User: How does a binder grip a surface where greasy side chains lie among charged ones and exposed backbone, all of which must give up water to make contact? My target is translation initiation factor IF-1 from Silvanigrellales, and my binder is a nanobody.

Target sequence: MSREDLLSVEGTVTNVFAGGKYSVSLKTGQTISAKISGRMRKFQISVIIGDKVTVGLSPYDVSHGLIISREKLSARGR

Starting nanobody: QVQLQESGGGLVQPGGSLRLSCAASGFVSDIGSIRWYRQAPGEEREFVAFIVPLLNLINYADSVKGRFTISRDNGKNTLYLQMNSLKPEDTAVYFCVAFLRSGTKSWGQGTQVTVSS

Backbone model:
Amino acid sequence: MSREDLLSVEGTVTNVFAGGKYSVSLKTGQTISAKISGRMRKFQISVIIGDKVTVGLSPYDVSHGLIISREKLSARGR
Amino acid sequence: QVQLQESGGGLVQPGGSLRLSCAASGFVSDIGSIRWYRQAPGEEREFVAFIVPLLNLINYADSVKGRFTISRDNGKNTLYLQMNSLKPEDTAVYFCVAFLRSGTKSWGQGTQVTVSS
Repeated sequence: MSREDLLSVEGTVTNVFAGGKYSVSLKTGQTISAKISGRMRKFQISVIIGDKVTVGLSPYDVSHGLIISREKLSARGR
Repeated sequence: QVQLQESGGGLVQPGGSLRLSCAASGFVSDIGSIRWYRQAPGEEREFVAFIVPLLNLINYADSVKGRFTISRDNGKNTLYLQMNSLKPEDTAVYFCVAFLRSGTKSWGQGTQVTVSS
């Protein structure tokens, strides 16, 4: 899935915080703060530490992301 | 505010190479990411490549992957697009675009690339 301006990056969830916030370590070595997308919440998809995720980033402000999908949770170190 | 200036376009034969430059000036700390777009006559603007400097994230459109490479000069506010193995389909005006943290875009003027025998 792509959107005109949205940047998609893969990463791994490294921490979970109150308020539905997550730390995601990108393959570039950087860590960003992210929240679960409304679509994932609607479909009751959750993430835990170790999950590989796709994060959507605004090209204007890349310091915060939106987790838009998760690779299969049970296969990636629950 | 941020100003961008592209350079390096020109006429080249198929199989040739060009290196485009995108020089940024002004409030460059406001830049979140930079993209290269191109637009051929009568067509909509096409994504070519982007860089997110803070994340060391670079990506390319499938149509240019393996042929085009983004690089930057250490200590300069200049991005380069190395274009190799050029094809007639690459003929277009190429733009660099800064996406600013203030929520706006800053466009360069564009530089013409023409690939023709």

Advisor: It has to fit the nonpolar surface while giving buried polar groups new partners. The structures and outcomes I describe are computed predictions, not verified by measurement. Numbering runs sequentially along each chain, without an antibody scheme.

At the start, the binder's CDR2 residues F50, V52, L55 and L57 cover target L7, V9, L26, Q30 and V62. In CDR1, S33 hydrogen-bonds to the backbone of target P59, and R35 forms a salt bridge with target D5. In CDR3, F99 and K105 meet target D5 and Y60.

User: Classify R35E with G103V as affinity-enhancing, affinity-reducing or neutral.

Advisor: Neutral, by prediction. Binder R35 gives up its salt bridge to target D5 and its hydrogen bonds to the backbone of E4 and D5, while binder F99 and K105 also lose D5. In exchange, V103 in CDR3 rests against target Y60, and binder L55 reaches target I32. Gains and losses may cancel, or both may matter little. The starting sequence remains the working design.

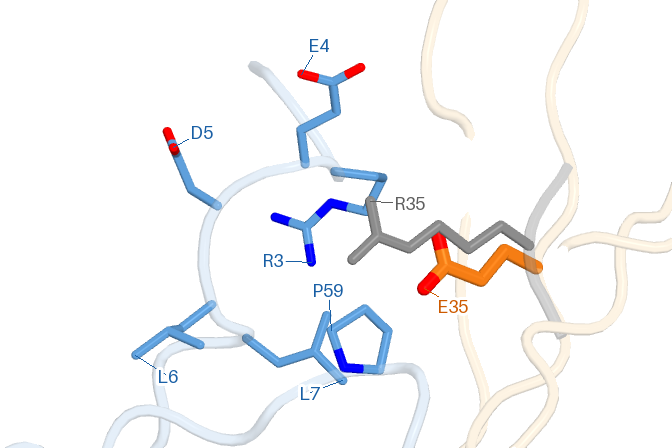
R35E near target E4, D5, L7 and P59, with the old side chain gray, the new one orange and target residues blue. Each close-up shows one of several predicted models, with close polar atoms joined by dashes; the text goes by what most predictions agree on, which may be fewer bonds.

User: Does L55Y with L57Y give the target a stronger partner than the working design?

Advisor: Yes, a stronger one is predicted. Binder Y55 keeps leucine's contacts with target L26, T28, Q30 and V62, adds target I32 and L57, and hydrogen-bonds to the backbone of V62. Binder Y57 stays on target V9 and bonds to the backbone of E10. Elsewhere, binder L54 gains target V62, while F99 and K105 lose target D5.

Tyrosine plausibly suits this patch because its ring covers nonpolar side chains while its hydroxyl can reach exposed backbone. Neither edit can be credited alone, and both are carried forward.

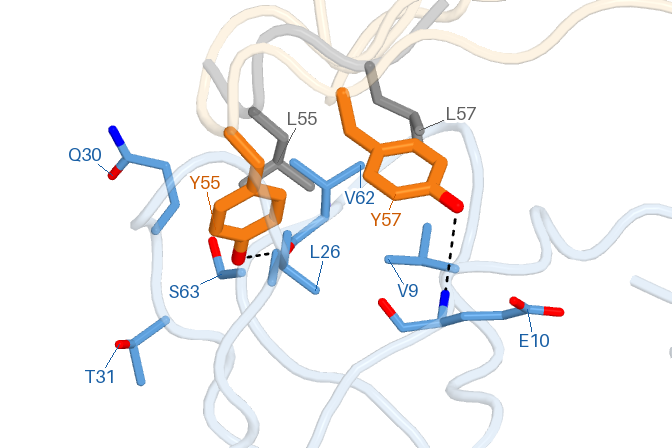
L55Y and L57Y beside target V9, E10, L26, Q30 and V62.

User: Predict the consequence of F50P with Y57R for target engagement.

Advisor: Probably far weaker engagement, so neither is kept. Binder F50 lies against target L7, and Y57 holds target V9 and E10, but the mutant cannot be placed reliably. Proline may distort the binder's strand, and arginine may be a poor substitute for a ring; their effects cannot be separated.

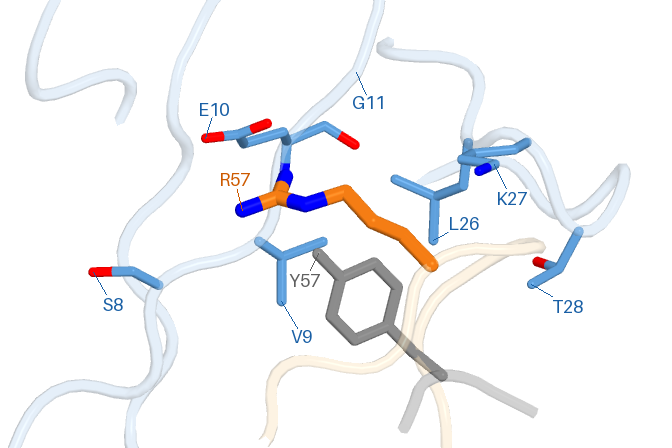
Y57R, laid onto the earlier design's pose, near target V9, E10, L26 and K27.

User: Does G32V disrupt the binder's association with the target?

Advisor: No, it is predicted to promote association. Glycine at this CDR1 position only grazes target P59, Y60 and V62, whereas valine packs against all three, apparently filling space beside that loop. Binder R35 gains contacts with target E4 and D5, and F99 regains target D5. Binder S33 loses part of its hold on target P59, and L54 slips off target V62. G32V joins the working design.

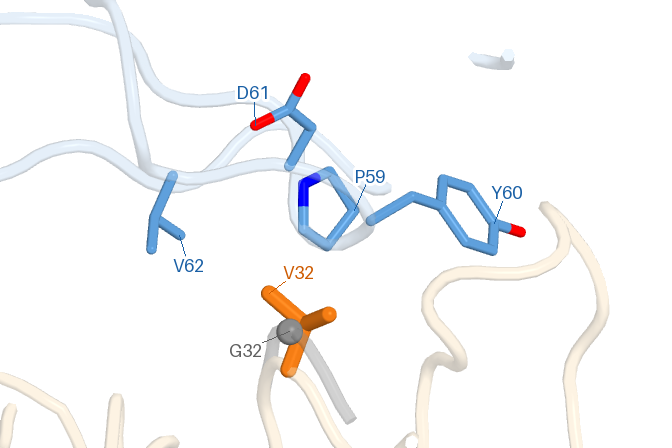
G32V beside target P59, Y60, D61 and V62.

User: How would you classify G103M for affinity?

Advisor: As neutral in the predictions. Methionine lies against target Y60, which glycine hardly reaches. The added contact may be too exposed to repay the cost of ordering a flexible side chain. The binder keeps G103.

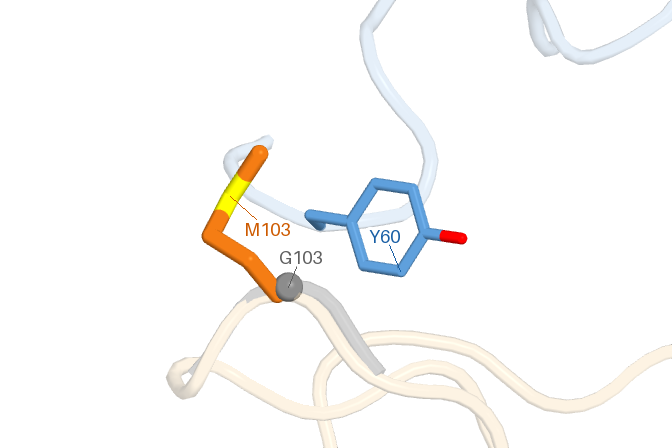
G103M beside target Y60.

User: Would Y55R make a stronger partner for the target?

Advisor: No, a far weaker one is expected. Binder Y55 nestles among target L26, Q30, I32 and V62, and no dependable bound arrangement emerges with arginine. Since both leucine and tyrosine are accommodated, the likely problem is putting a charge into a largely nonpolar patch. Y55 stays.

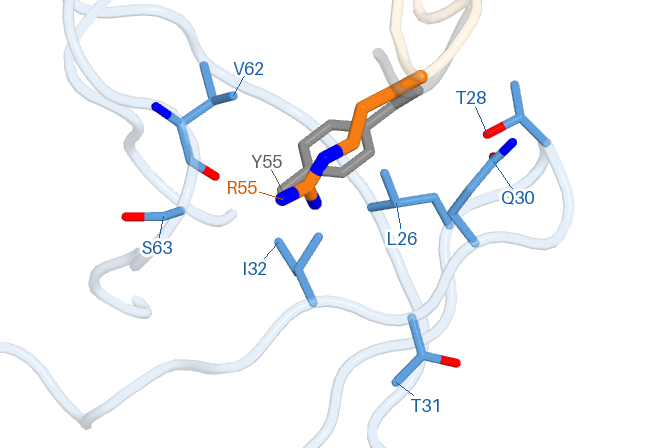
Y55R, laid onto the earlier design's pose, among target L26, Q30, I32 and V62.

User: What does Y57W do to target engagement?

Advisor: It probably weakens it greatly. In the working design, binder Y57 covers target V9, L26 and K27 and bonds to the backbone of E10. Tryptophan instead meets target T28 and L57. Its neighbours suffer too: binder F50 loses target V9, and Y55 loses target L26 and its backbone bond to T28. The larger ring, lacking the hydroxyl, seems to unsettle CDR2's fit, and it is not kept.

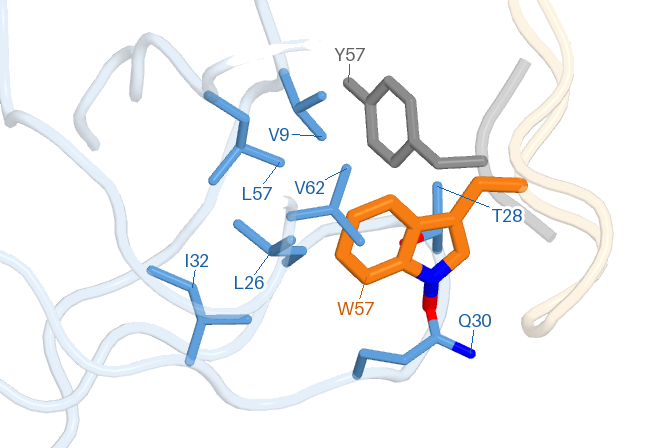
Y57W with target V9, L26, T28 and L57.

User: Is association disrupted by S33V with G103Q?

Advisor: No, modelled association is about the same. Binder position 33 trades a hydrogen bond to the backbone of target P59 for nonpolar contact with L7 and P59, perhaps an even exchange. Binder Q103, like glycine, only brushes target Y60. Neither edit is adopted.

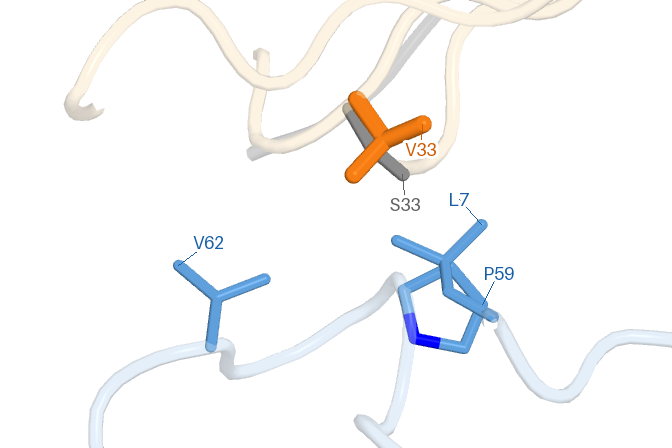
S33V near target L7, P59 and V62.

User: Is Y55E with Y57D affinity-enhancing, affinity-reducing or neutral?

Advisor: Strongly affinity-reducing, according to the prediction. The binder's tyrosines span target V9, L26, I32 and V62, and without them no convincing complex is found. Carboxylates offer less nonpolar surface and are costly to strip of water, which could explain the loss. Both tyrosines remain.

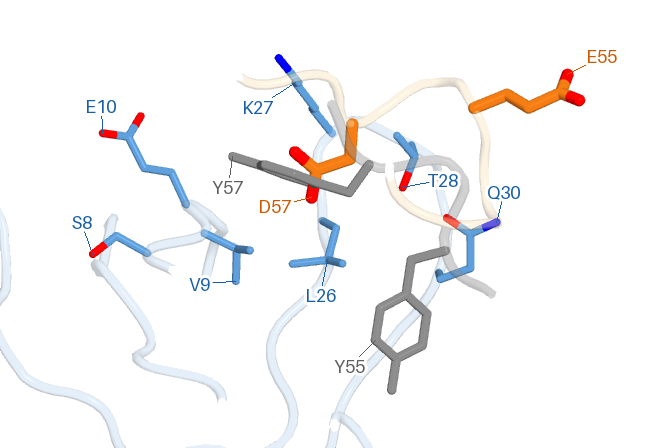
Y55E and Y57D, laid onto the earlier design's pose, near target V9, E10, L26 and Q30.

User: Does the target get a stronger partner from S33M with R101Y?

Advisor: No, a much weaker one is predicted. Binder S33 bonds to the backbone of target P59, while R101 in CDR3 just skims target Y60. The mutant's placement is too uncertain to read contacts from. Methionine may crowd the interface, but R101Y could also be responsible. Both are set aside.

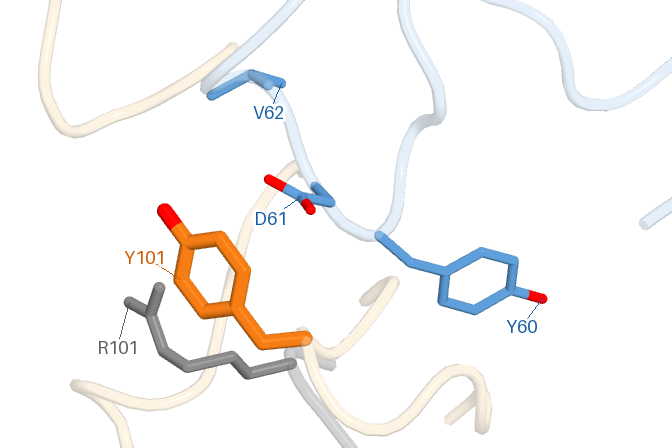
R101Y, laid onto the earlier design's pose, near target Y60, D61 and V62.

User: Predict how V52I affects engagement.

Advisor: Probably stronger engagement. Binder V52 contacts target V62; isoleucine keeps that contact and extends to target L7. Binder Y57 also gains target T28. One extra methylene seems to close a gap between nonpolar side chains while preserving valine's branched shape. V52I enters the working design.

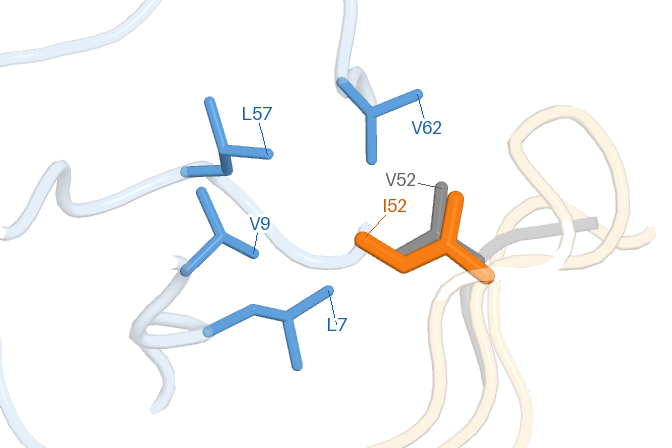
V52I among target L7, V9, L57 and V62.

User: Does T104S disrupt association?

Advisor: No, it is expected to be unaffected. Threonine and serine at this CDR3 position both make only glancing contact with target Y60, so the lost methyl group probably does little. The binder retains T104.

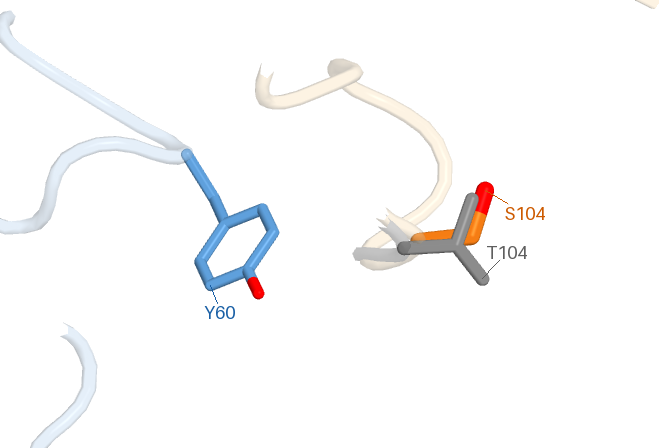
T104S near target Y60.

User: Classify G103M now that the binder carries I52.

Advisor: Again neutral for predicted affinity. Methionine once more settles against target Y60 without a clear benefit, a reminder that an added contact need not improve a design. The working design is unchanged.

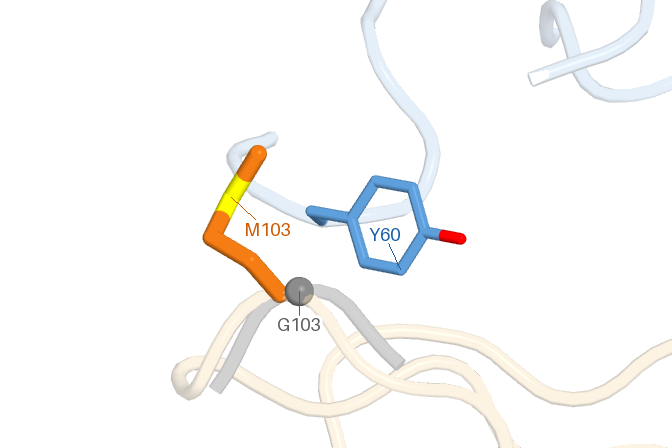
G103M with target Y60.

User: Does L54M with K105T offer the target a stronger partner?

Advisor: No, an equivalent one, as modelled. Binder L54 sits at the fringe of target Q30 and V62, and methionine merely brushes Q30. Binder T105 contacts target Y60 as lysine does, suggesting that this contact needs no positive charge. Neither edit is carried forward.

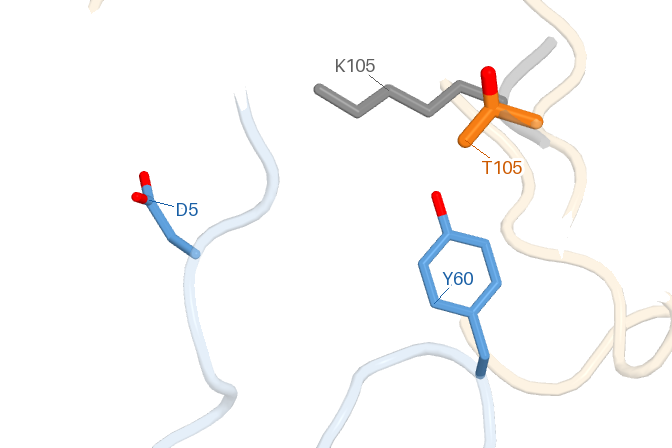
K105T near target D5 and Y60.

User: What consequence does S33Y have for engagement?

Advisor: Probably much weaker engagement. Tyrosine replaces serine's bond to the backbone of target P59 with one to that of D5, and lies against L7 and P59. Binder I58 gains a backbone bond to target K27. However, binder R35 loses its bond to target D5, F50 loses target V9, and K105 loses target Y60. Because the smaller valine is tolerated, the ring's bulk may be shifting the binder. S33 stays.

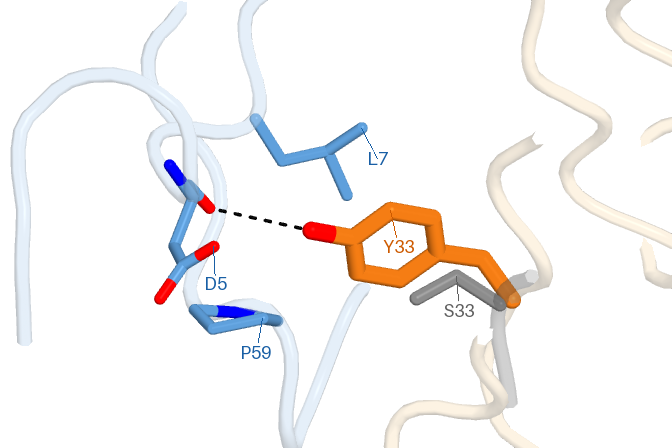
S33Y beside target D5, L7 and P59.

User: Does F50L with K105Y disrupt the association?

Advisor: Yes, severe disruption is predicted. Binder F50 covers target L7 and V9, and K105 leans on target Y60, but the mutant has no trustworthy bound position. Leucine may cover that strand less well, or tyrosine may not fit at binder position 105. The pair is dropped.

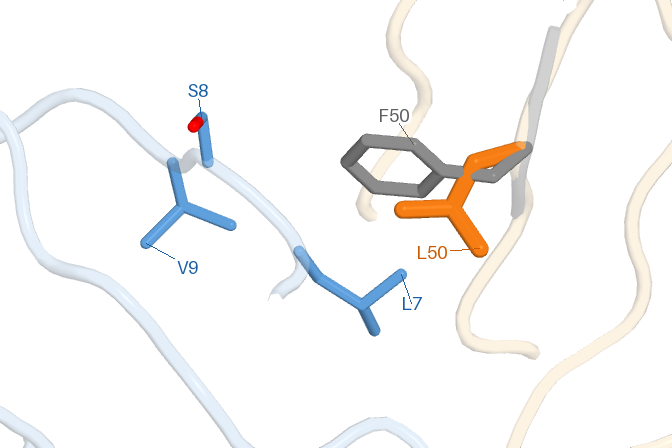
F50L, laid onto the earlier design's pose, near target L7, S8 and V9.

User: Which affinity class fits Y57D alone?

Advisor: Affinity-reducing, by a large computed margin. Binder Y57 lies across target V9, L26, K27 and T28 and bonds to the backbone of E10. With aspartate, no reliable complex emerges, even with binder Y55 intact. It is probably too short and polar for this surface, and target E10 may repel it. Y57 is retained.

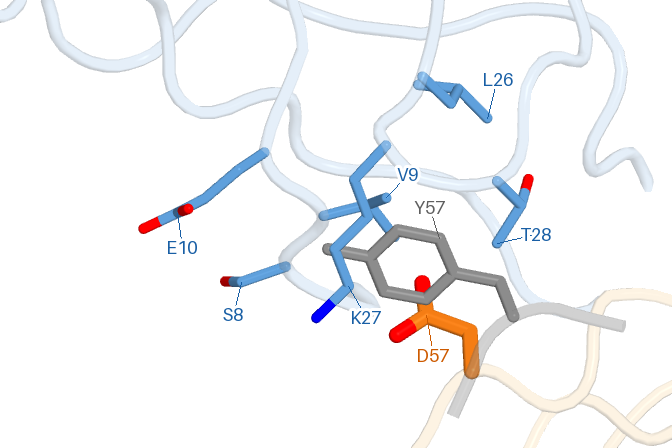
Y57D, laid onto the earlier design's pose, near target V9, E10, L26, K27 and T28.

User: Is the N56A mutant a stronger partner than the working design?

Advisor: No, it is predicted to be equivalent, and it is not adopted. Although binder position 56 lies between the two tyrosines, asparagine and alanine alike scarcely reach target T28, so the side chain seems to contribute little.

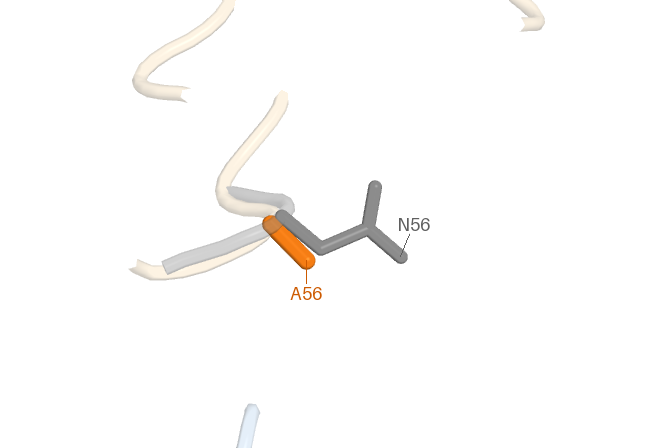
N56A, with no target residue close enough to be drawn.

User: Which design is best overall?

Advisor: The one carrying G32V, V52I, L55Y and L57Y. It is predicted to be far better than the start, with moderate confidence in its modelled interface.

Final sequence: QVQLQESGGGLVQPGGSLRLSCAASGFVSDIVSIRWYRQAPGEEREFVAFIIPLYNYINYADSVKGRFTISRDNGKNTLYLQMNSLKPEDTAVYFCVAFLRSGTKSWGQGTQVTVSS

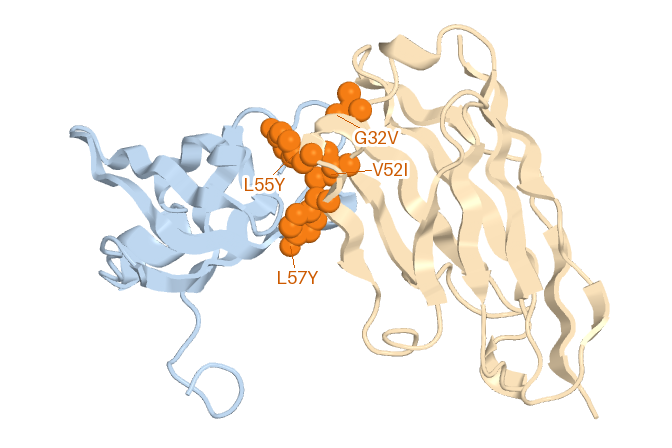
The whole final complex, with the target pale blue, the binder pale orange and side chains that differ from the start as orange spheres.

User: What does this target want from a binder?

Advisor: The predictions favor close nonpolar packing, supported by hydrogen bonds to the target's backbone. CDR2 carries much of it. Tyrosine at binder position 55 covers target L26, Q30, I32 and V62, tyrosine at 57 covers target V9 and L26 through T28, and both bond to backbone. Isoleucine at binder position 52 bridges target L7 and V62. Binder F50 covers target L7 and V9 and seems worth keeping, though its replacements come only in paired edits.

Against the target's loop at P59, Y60 and V62, they favor valine at binder position 32 and a small residue at 33. Binder F99 and K105 also rest on that loop, and R35 bonds to the backbone of target D5, though a salt bridge there appears dispensable. Extra contact with target Y60 from binder position 103 brings no clear gain, nor do the edits at 54, 56 and 104.

The predictions argue against charged replacements for either tyrosine, tryptophan at binder position 57, and a bulky side chain at 33.